# Substitutions in a minibinder against a plant CHFR-domain protein

The target is an E3 ubiquitin-protein ligase CHFR cysteine-rich domain-containing protein from flowering plants (Mesangiospermae), possibly a single domain of it. Its site comprises a largely hydrophobic face of the N-terminal helix and an adjoining surface of loops and helices. The binder has 78 residues and three helices.

Target sequence: MSRLHDNVHKIFFLIISHKFLQISERTITRIPFITHEMNRHEQDITQRCIAHMEKTVPDVVAEWLRLFNNREIDRSRMPLNHAEMITASTHVCNDCYDKLVGFLLYWFRITLPRNHLPADVAAREDCWYGYACRTQHHNEDHARKRNHVCRPTRGNHHF

Starting binder sequence: MSIREKMDRLLDKFEREFRRGRFDFERFKAESERFFRKHGAGLSDAELARLMEEFFDEMERRDPKILFGDPYERRRRR

Structure prediction before any mutation:
């Protein structure tokens, strides 16, 4: 029996427990930076929507995790491999959890009834490229003026 | 073979398991801890912790592209 290995276990356990937690054990207090393709205007809008509903980011995430765990959300576009195997007990790293939350907040936003949106938000037209838009990353006016929390539409682009 | 080369081999194994849908977190924990017990003997606690952080950071780095494809990578830009 090796008492020298007690430190290895303790150090290992501390490190792995910080890096990989079950989804059910994780918490979040603010919208992850990666949410809405890193479009800060869309993140701010989501924060405003949550506050308007008199909820917090943890409230909304908890509600949508419940729907997710109950298999009520289409996982086909989820940003995690083997998405169909993910459960509340799945261990994920910090980056993976942020991606999951970003995915859930996308669904939160696109399912909001129009009367839950601030008037200025509801008036915005959808960007043709939706969440796939690259212009939103380098043109602030475009990033703000169009709704990017939506699916791309398939226009006739090879004319 | 250096400890970093041995780490890379172990990470290659887990990466293959993950791609094949055979990744088991409890086995990952047990095998990784066993690795550091075997190859970390003689390291200070600080050195050992640094090596473990490096190991887990590399595991995360190897996996970021098997998550959600960035829509812009597939946009084709086109």
């Amino acid at each position: 029996m090796s008492r020298l290995h007690d430190n290895v276990h303790k150090i290992f356990f501390l490190i792995i427990s910080h890096k990989f937690l079950q989804i059910s054990e994780r918490t979040i207090t603010r919208i992850p930076f990666i949410t809405h393709e890193m479009n800060r205007h869309e993140q701010d809008i989501t924060q405003r929507c949550i506050a308007h509903m008199e909820k917090t980011v943890p409230d909304v995430v908890a509600e949508w995790l419940r729907l997710f765990n109950n298999r009520e959300i289409d996982r086909s576009r989820m940003p995690l491999n083997h998405a169909e195997m993910i459960t509340a007990s799945t261990h994920v790293c910090n980056d993976c959890y942020d991606k999951l939350v970003g995915f859930l907040l996308y669904w939160f936003r696109i399912t909001l009834p129009r009367n839950h949106l601030p008037a200025d938000v509801a008036a915005r037209e959808d960007c043709w490229y939706g969440y796939a838009c690259r212009t939103q990353h380098h043109n602030e006016d475009h990033a703000r003026k169009r709704n990017h929390v939506c699916r791309p539409t398939r226009g006739n682009h090879h004319f | 073979m250096s400890i970093r080369e041995k780490m890379d081999r172990l990470l290659d194994k887990f990466e293959r398991e993950f791609r094949r849908g055979r990744f088991d977190f409890e086995r990952f924990k047990a095998e990784s801890e066993r690795f550091f017990r075997k190859h970390g003997a003689g390291l200070s606690d600080a050195e050992l912790a640094r090596l473990m952080e490096e190991f887990f950071d590399e595991m995360e780095r190897r996996d970021p592209k098997i998550l959600f494809g960035d829509p812009y990578e597939r946009r084709r830009r086109r």

All structures and changes in binding described here come from computation, not experiment. Each candidate is built on and compared with the baseline, the best design up to that point. Substituted residues always belong to the binder, and their partners to the target.

## S32->L/M52->I/E53->P/I66->L

In helix 2, S32 rests against target F12. In helix 3, M52 contacts target I11, F12 and I15, E53 touches I15 and pairs with K19, and the I66 backbone hydrogen-bonds to N81. The candidate is predicted to impair binding and is dropped. Its placement is uncertain. Proline may disrupt helix 3, but no substitution is tested alone.

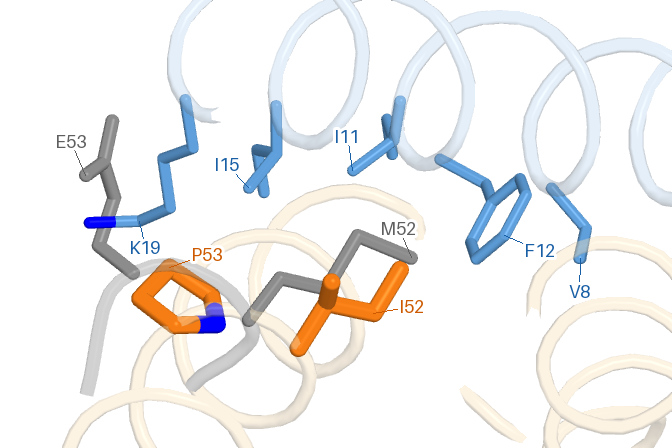
M52->I/E53->P near target V8, I11, F12, I15 and K19, with old side chains gray, new ones orange and target residues blue. These views use one predicted model apiece and draw its polar contacts as dashes; only those that persist from model to model count as bonds in the text.

## L67->Y

L67, in helix 3, grazes target L80 and N81. Tyrosine here is predicted to impair binding severely, so leucine stays. No reliable binding arrangement emerges, perhaps because the ring is too large for the space.

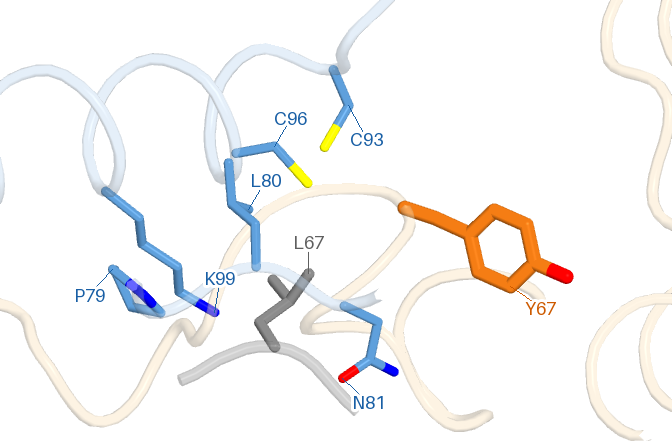
L67->Y laid onto the baseline pose, near target L80, N81 and C96.

## K65->Y

K65, in helix 3, has no lasting contact with the target. The substitution is predicted to improve binding and enters the baseline. Y65 only brushes target L80, too little contact to explain the gain.

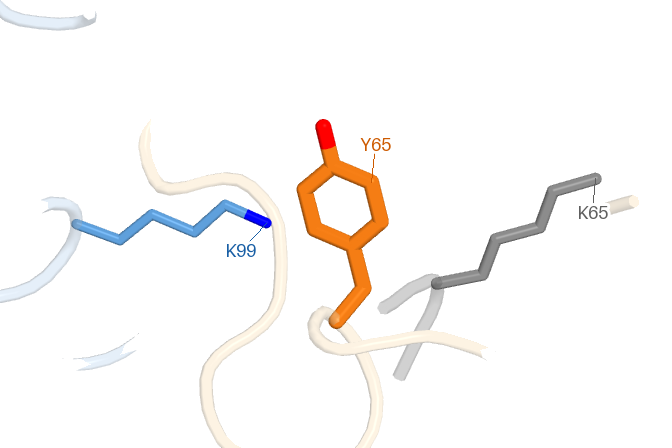
K65->Y beside target K99.

## G21->D/E60->Y/R75->P

Loop residue G21 skims target H82 and M85, E60 in helix 3 contacts F20 and C93, and loop residue R75 lies near the like-charged R134. This set is predicted to impair binding greatly and is discarded. Y60 keeps the same partners, while D21 and P75 have no stable ones. The binder repositions and loses its F18 backbone hydrogen bond to target H82, with no single cause identifiable.

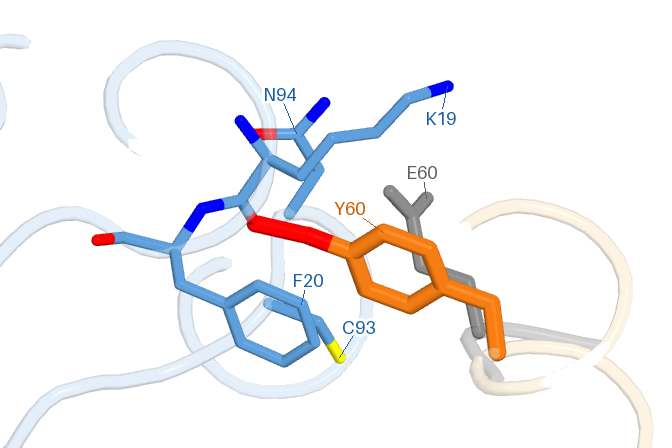
E60->Y near target K19, F20, C93 and N94.

## E33->K

E33, in helix 2, contacts target H9 and F12 and hydrogen-bonds to H9. Reversing its charge is predicted to impair binding, and the baseline stands. K33 keeps the hydrogen bond and the F12 contact but no longer lies against H9. Glutamate may suit the histidine better, although contacts also change elsewhere.

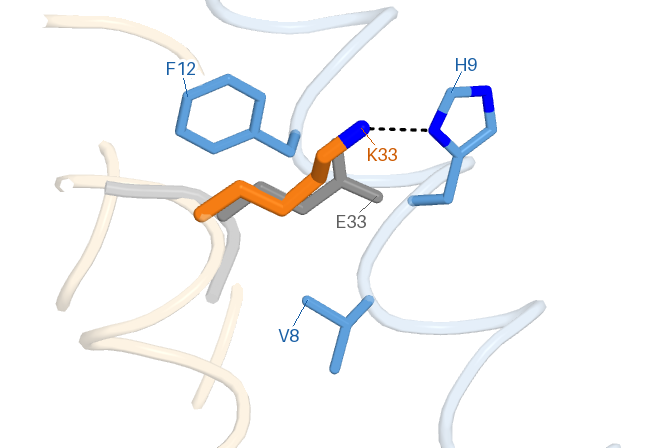
E33->K near target V8, H9 and F12.

## E60->W

E60 sits against target F20 and C93. Tryptophan is predicted to impair binding and is not retained. It additionally reaches target V92, but the binder moves, suggesting that the bulky ring fits only at a cost to the wider interface.

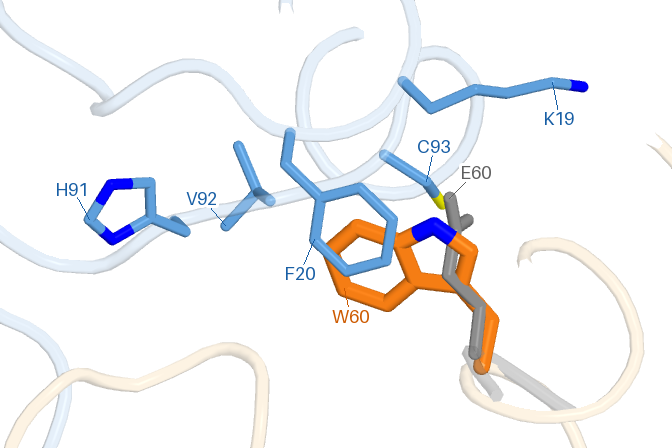
E60->W near target F20, V92 and C93, with the old binder laid onto the new pose.

## L48->F

L48, in helix 3, leans on target V8. The candidate is predicted to impair binding, leaving the baseline unchanged. F48 extends to target L4 and H5, and the binder resettles. Some contacts form, but binder F18 loses its hydrogen bond to target H82, F25 leaves F20, and D45 leaves I11. The ring probably displaces an otherwise useful fit.

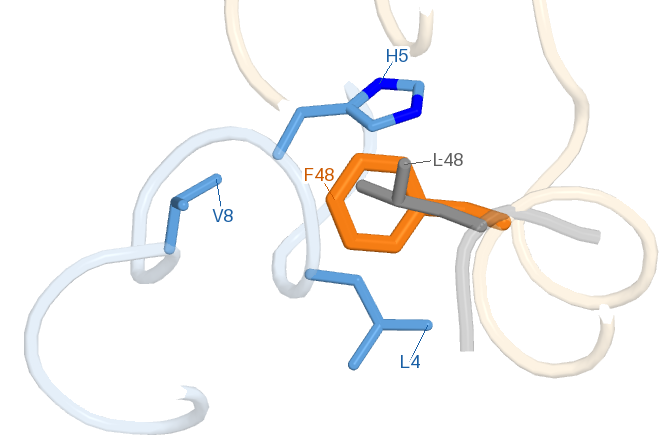
L48->F near target L4, H5 and V8, with the old binder laid onto the new pose.

## R20->Y/F56->H/F68->R

R20, in helix 1, lightly touches target H82. F56, in helix 3, lies among target F12, I15, I16, K19 and F20, and loop residue F68 contacts L80 and C96. Together the substitutions are predicted to impair binding sharply and are rejected. The complex cannot be modelled with confidence. Placing polar groups in hydrophobic patches is a plausible cause.

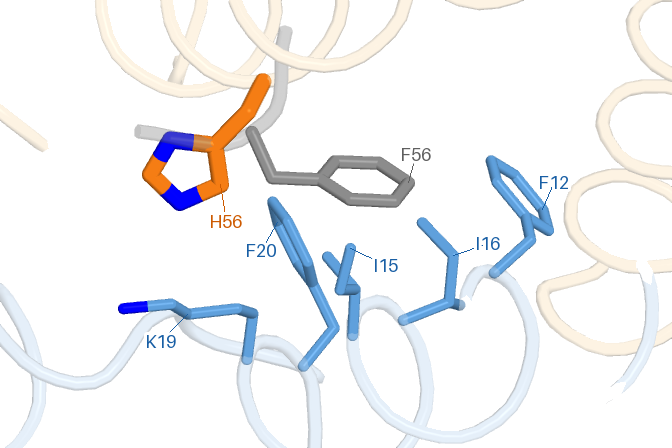
F56->H among target F12, I15, I16, K19 and F20.

## E60->I/D63->Y/R75->E

E60 contacts target F20 and C93, D63 in helix 3 has no regular partner, and R75 lies near target R134. The combination is predicted to improve binding and becomes the baseline. I60 adds contact with target K19, Y63 meets F20 and hydrogen-bonds to the H91 backbone, and E75 removes a like-charge pairing. Any of these may offset the loss of binder F18's hydrogen bond to target H82 and of Y72's contact with Y131.

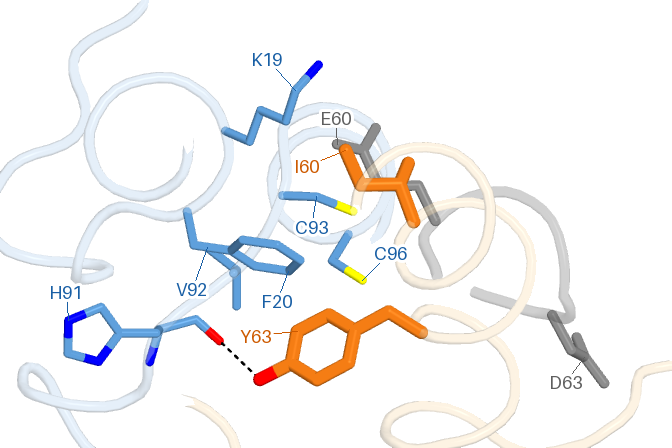
E60->I/D63->Y near target K19, F20, H91 and C93.

## L11->A/F25->M/F56->L/I60->E

L11, in helix 1, makes no persistent target contact. F25, in helix 2, touches target I16, F20 and H91, F56 covers F12, I15, I16 and K19, and I60 meets K19, F20 and C93. These substitutions are predicted to improve binding, and all are carried forward.

A11 remains unengaged, M25 gives up target I16, and L56 keeps its predecessor's partners. The restored E60 now forms a salt bridge with target K19. Binder F28 gains target I16, and R19 and F23 engage H82. Smaller side chains may let the helices settle better, but individual contributions are unresolved.

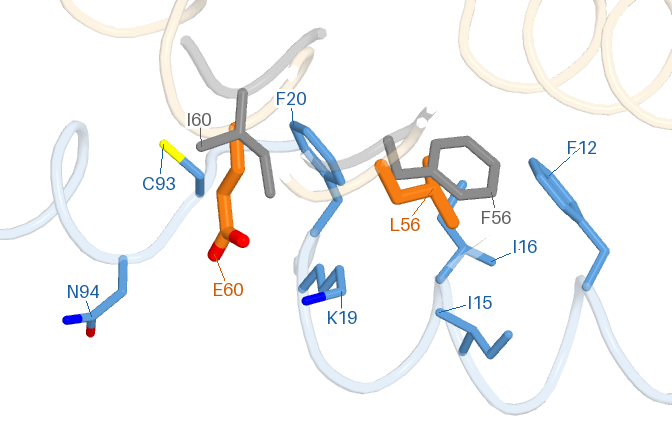
F56->L/I60->E near target F12, I15, I16, K19 and C93.

## E60->D

E60 lies against target K19 and C93 and pairs with the K19 charge. Shortening it is predicted to impair binding markedly, so glutamate remains. D60 keeps C93, loses K19 and sits near the negative target D95. Aspartate apparently lacks the reach for the salt bridge and meets repulsion instead.

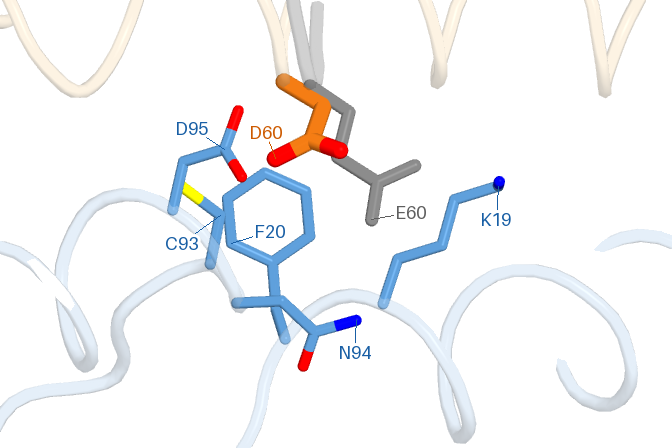
E60->D near target K19, C93 and D95.

## G69->H

Loop residue G69 has only marginal contact with target N81. Histidine is predicted to improve binding and joins the baseline. H69 rests on target P79 and L80, hydrogen-bonds to N81, and forms a backbone-to-backbone hydrogen bond with P79. Binder P71 also gains target P79, while Y72 hydrogen-bonds to E37 and regains Y131. Replacing flexible glycine likely anchors the whole loop.

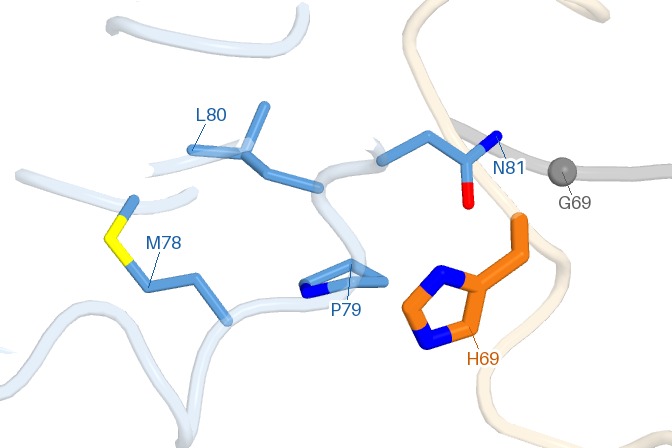
G69->H near target M78, P79, L80 and N81.

## L48->F with H69 present

In this baseline, L48 only grazes target V8. Phenylalanine is predicted to impair binding substantially and is set aside. F48 contacts target L4 and V8, but binder E53 loses its salt bridge to K19, E33 leaves V8, and E60 leaves F20. As before, local bulk seems to cost contacts farther away.

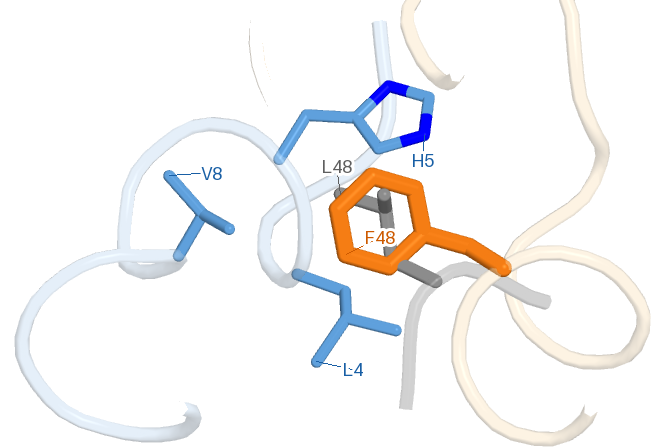
L48->F beside target L4, H5 and V8.

## R19->H/R37->L/E53->I

The R19 backbone, in helix 1, hydrogen-bonds to target H82. R37, in helix 2, contacts target V8, and E53 pairs with K19. The candidate is predicted to impair binding and is not kept. H19 preserves the hydrogen bond, L37 adds target L4 and H5, and I53 trades the salt bridge for contact with I15. Binder D45 loses target N7 and I11, and M52 loses I15. The new hydrophobic contacts may not repay these losses.

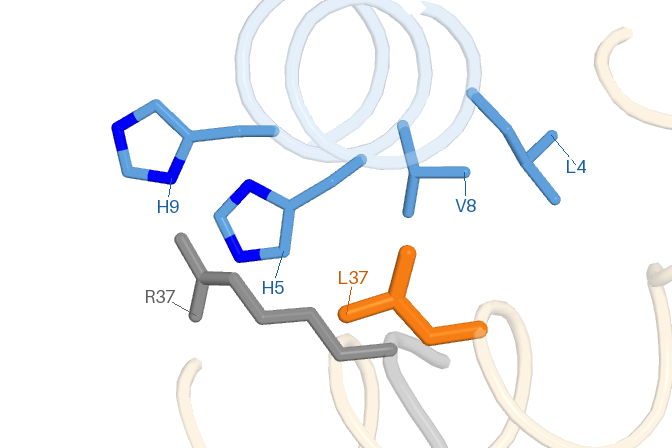
R37->L near target L4, H5, V8 and H9.

## F28->L/D57->N/E60->R/F68->L

F28, in helix 2, touches target I16. D57 and E60, in helix 3, both pair with target K19, and F68 nestles among P79, L80, C96, K99 and L100. The set is predicted to impair binding heavily and is discarded. No dependable pose results. Removing both acids, putting a positive charge near K19 and shrinking the aromatic residues could each contribute.

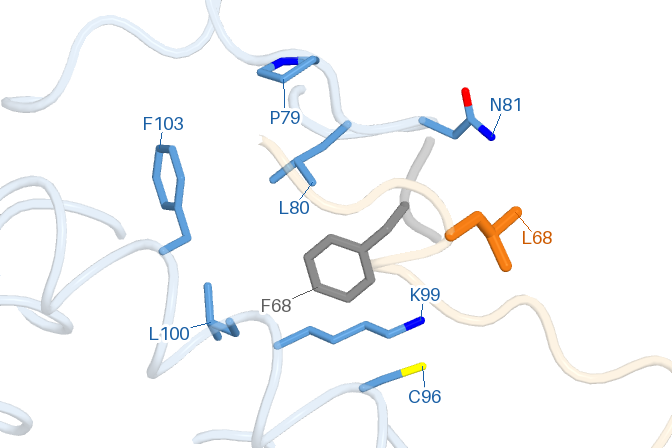
F68->L among target P79, L80, C96, K99 and L100.

## F68->V

F68 occupies the pocket lined by target P79, L80, C96, K99 and L100. Valine is predicted to impair binding severely, and phenylalanine stays. The binder's position becomes uncertain. Valine is probably too small to fill the pocket, consistent with the earlier candidates that lack this ring.

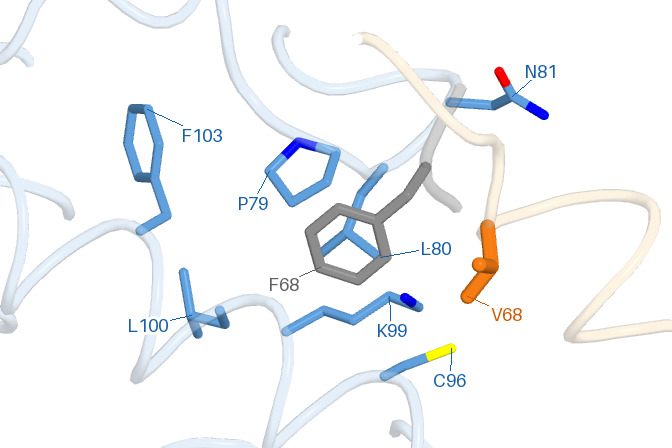
F68->V among target P79, L80, C96, L100 and F103.

## K29->V/E33->Y/E60->M

K29, in helix 2, lies along target F12 and I16. E33 contacts target V8, H9 and F12, hydrogen-bonding to H9, and E60 pairs with K19 beside F20 and C93. This combination is predicted to impair binding greatly and is dropped. The modelled complex is unreliable. Loss of the glutamates may matter, as each also suffers when replaced alone.

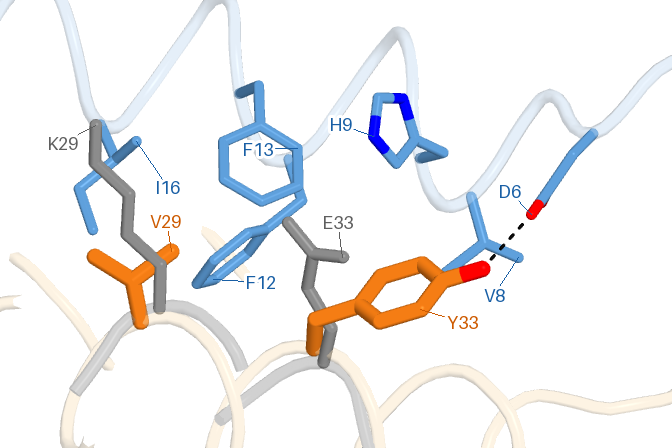
K29->V/E33->Y near target V8, H9, F12 and I16.

## R19->L/F55->H/E60->Q

The R19 backbone bonds to target H82, F55 in helix 3 brushes F12, and E60 pairs with K19. The candidate is predicted to impair binding strongly, so the baseline holds. L19 and H55 lack stable partners. Q60 touches target F20 and hydrogen-bonds to the K19 backbone, but cannot form a salt bridge. The binder moves, separating its Y63 from target F20, L67 from I86 and D45 from N7. The missing charge is one possible cause.

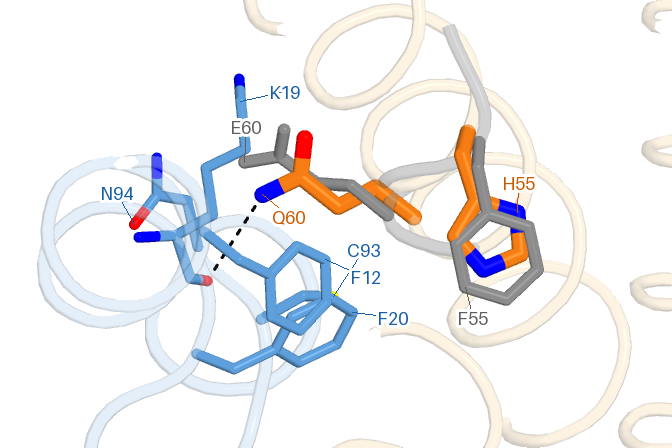
F55->H/E60->Q near target F12, K19, F20 and C93.

## Y72->H

Loop residue Y72 contacts target E37, Y131 and A132, hydrogen-bonding to E37 and the Y131 backbone. Histidine is predicted to impair binding considerably and is rejected. H72 holds none of these contacts, and binder R19 loses its bond to target H82 and E53 its salt bridge to K19. Tyrosine's length and hydroxyl likely secure this end of the interface.

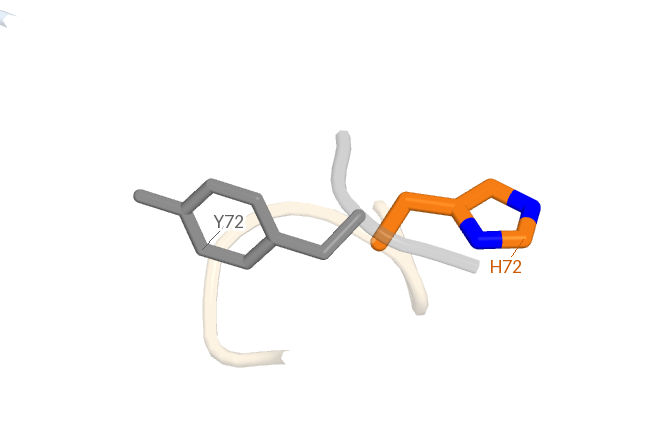
Y72->H, with the old binder laid onto the new pose and no target residue close enough to be drawn.

## Final design

The best design carries L11->A/F25->M/F56->L/D63->Y/K65->Y/G69->H/R75->E. It is predicted to bind far better than the starting binder, and its interface is modelled with confidence.

Final binder sequence: MSIREKMDRLADKFEREFRRGRFDMERFKAESERFFRKHGAGLSDAELARLMEEFLDEMERRYPYILFHDPYERERRR

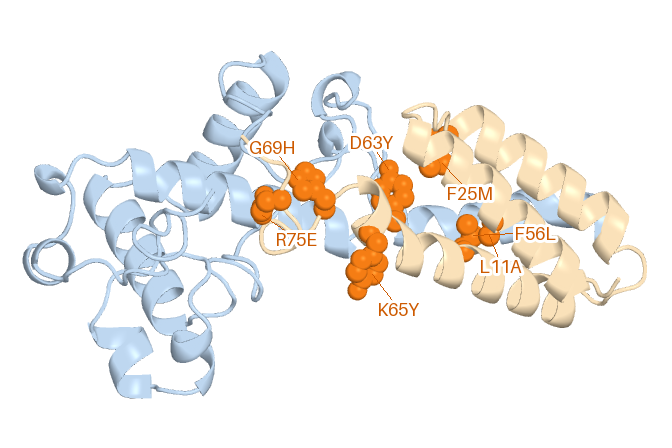
The final complex, with the target pale blue, the binder pale orange and side chains that differ from the start as orange spheres.

## What the target wants from a binder

Along target V8, I11, F12, I15, I16 and F20, the predictions favor moderately sized hydrophobic residues such as binder M25, M52 and L56, supported by F28. Binder E33 suits target H9, while E53, D57 and E60 surround K19 with negative charge. Position 60 does best with glutamate in the final setting, although isoleucine appears in an earlier favorable combination.

On the adjoining surface, the predictions favor binder Y63 against target F20 and the H91 backbone, L67 against I86 and C96, and a full aromatic ring at position 68. Binder H69 ties the loop to target P79 and N81, and Y72 reaches E37 and Y131. Binder Y65 is also favored, for unclear reasons.

The predictions disfavor larger rings at binder positions 48, 60 and 67, shorter side chains at 60, 68 and 72, and lysine at 33. Extra local contact is of little value when it unseats the rest of the interface.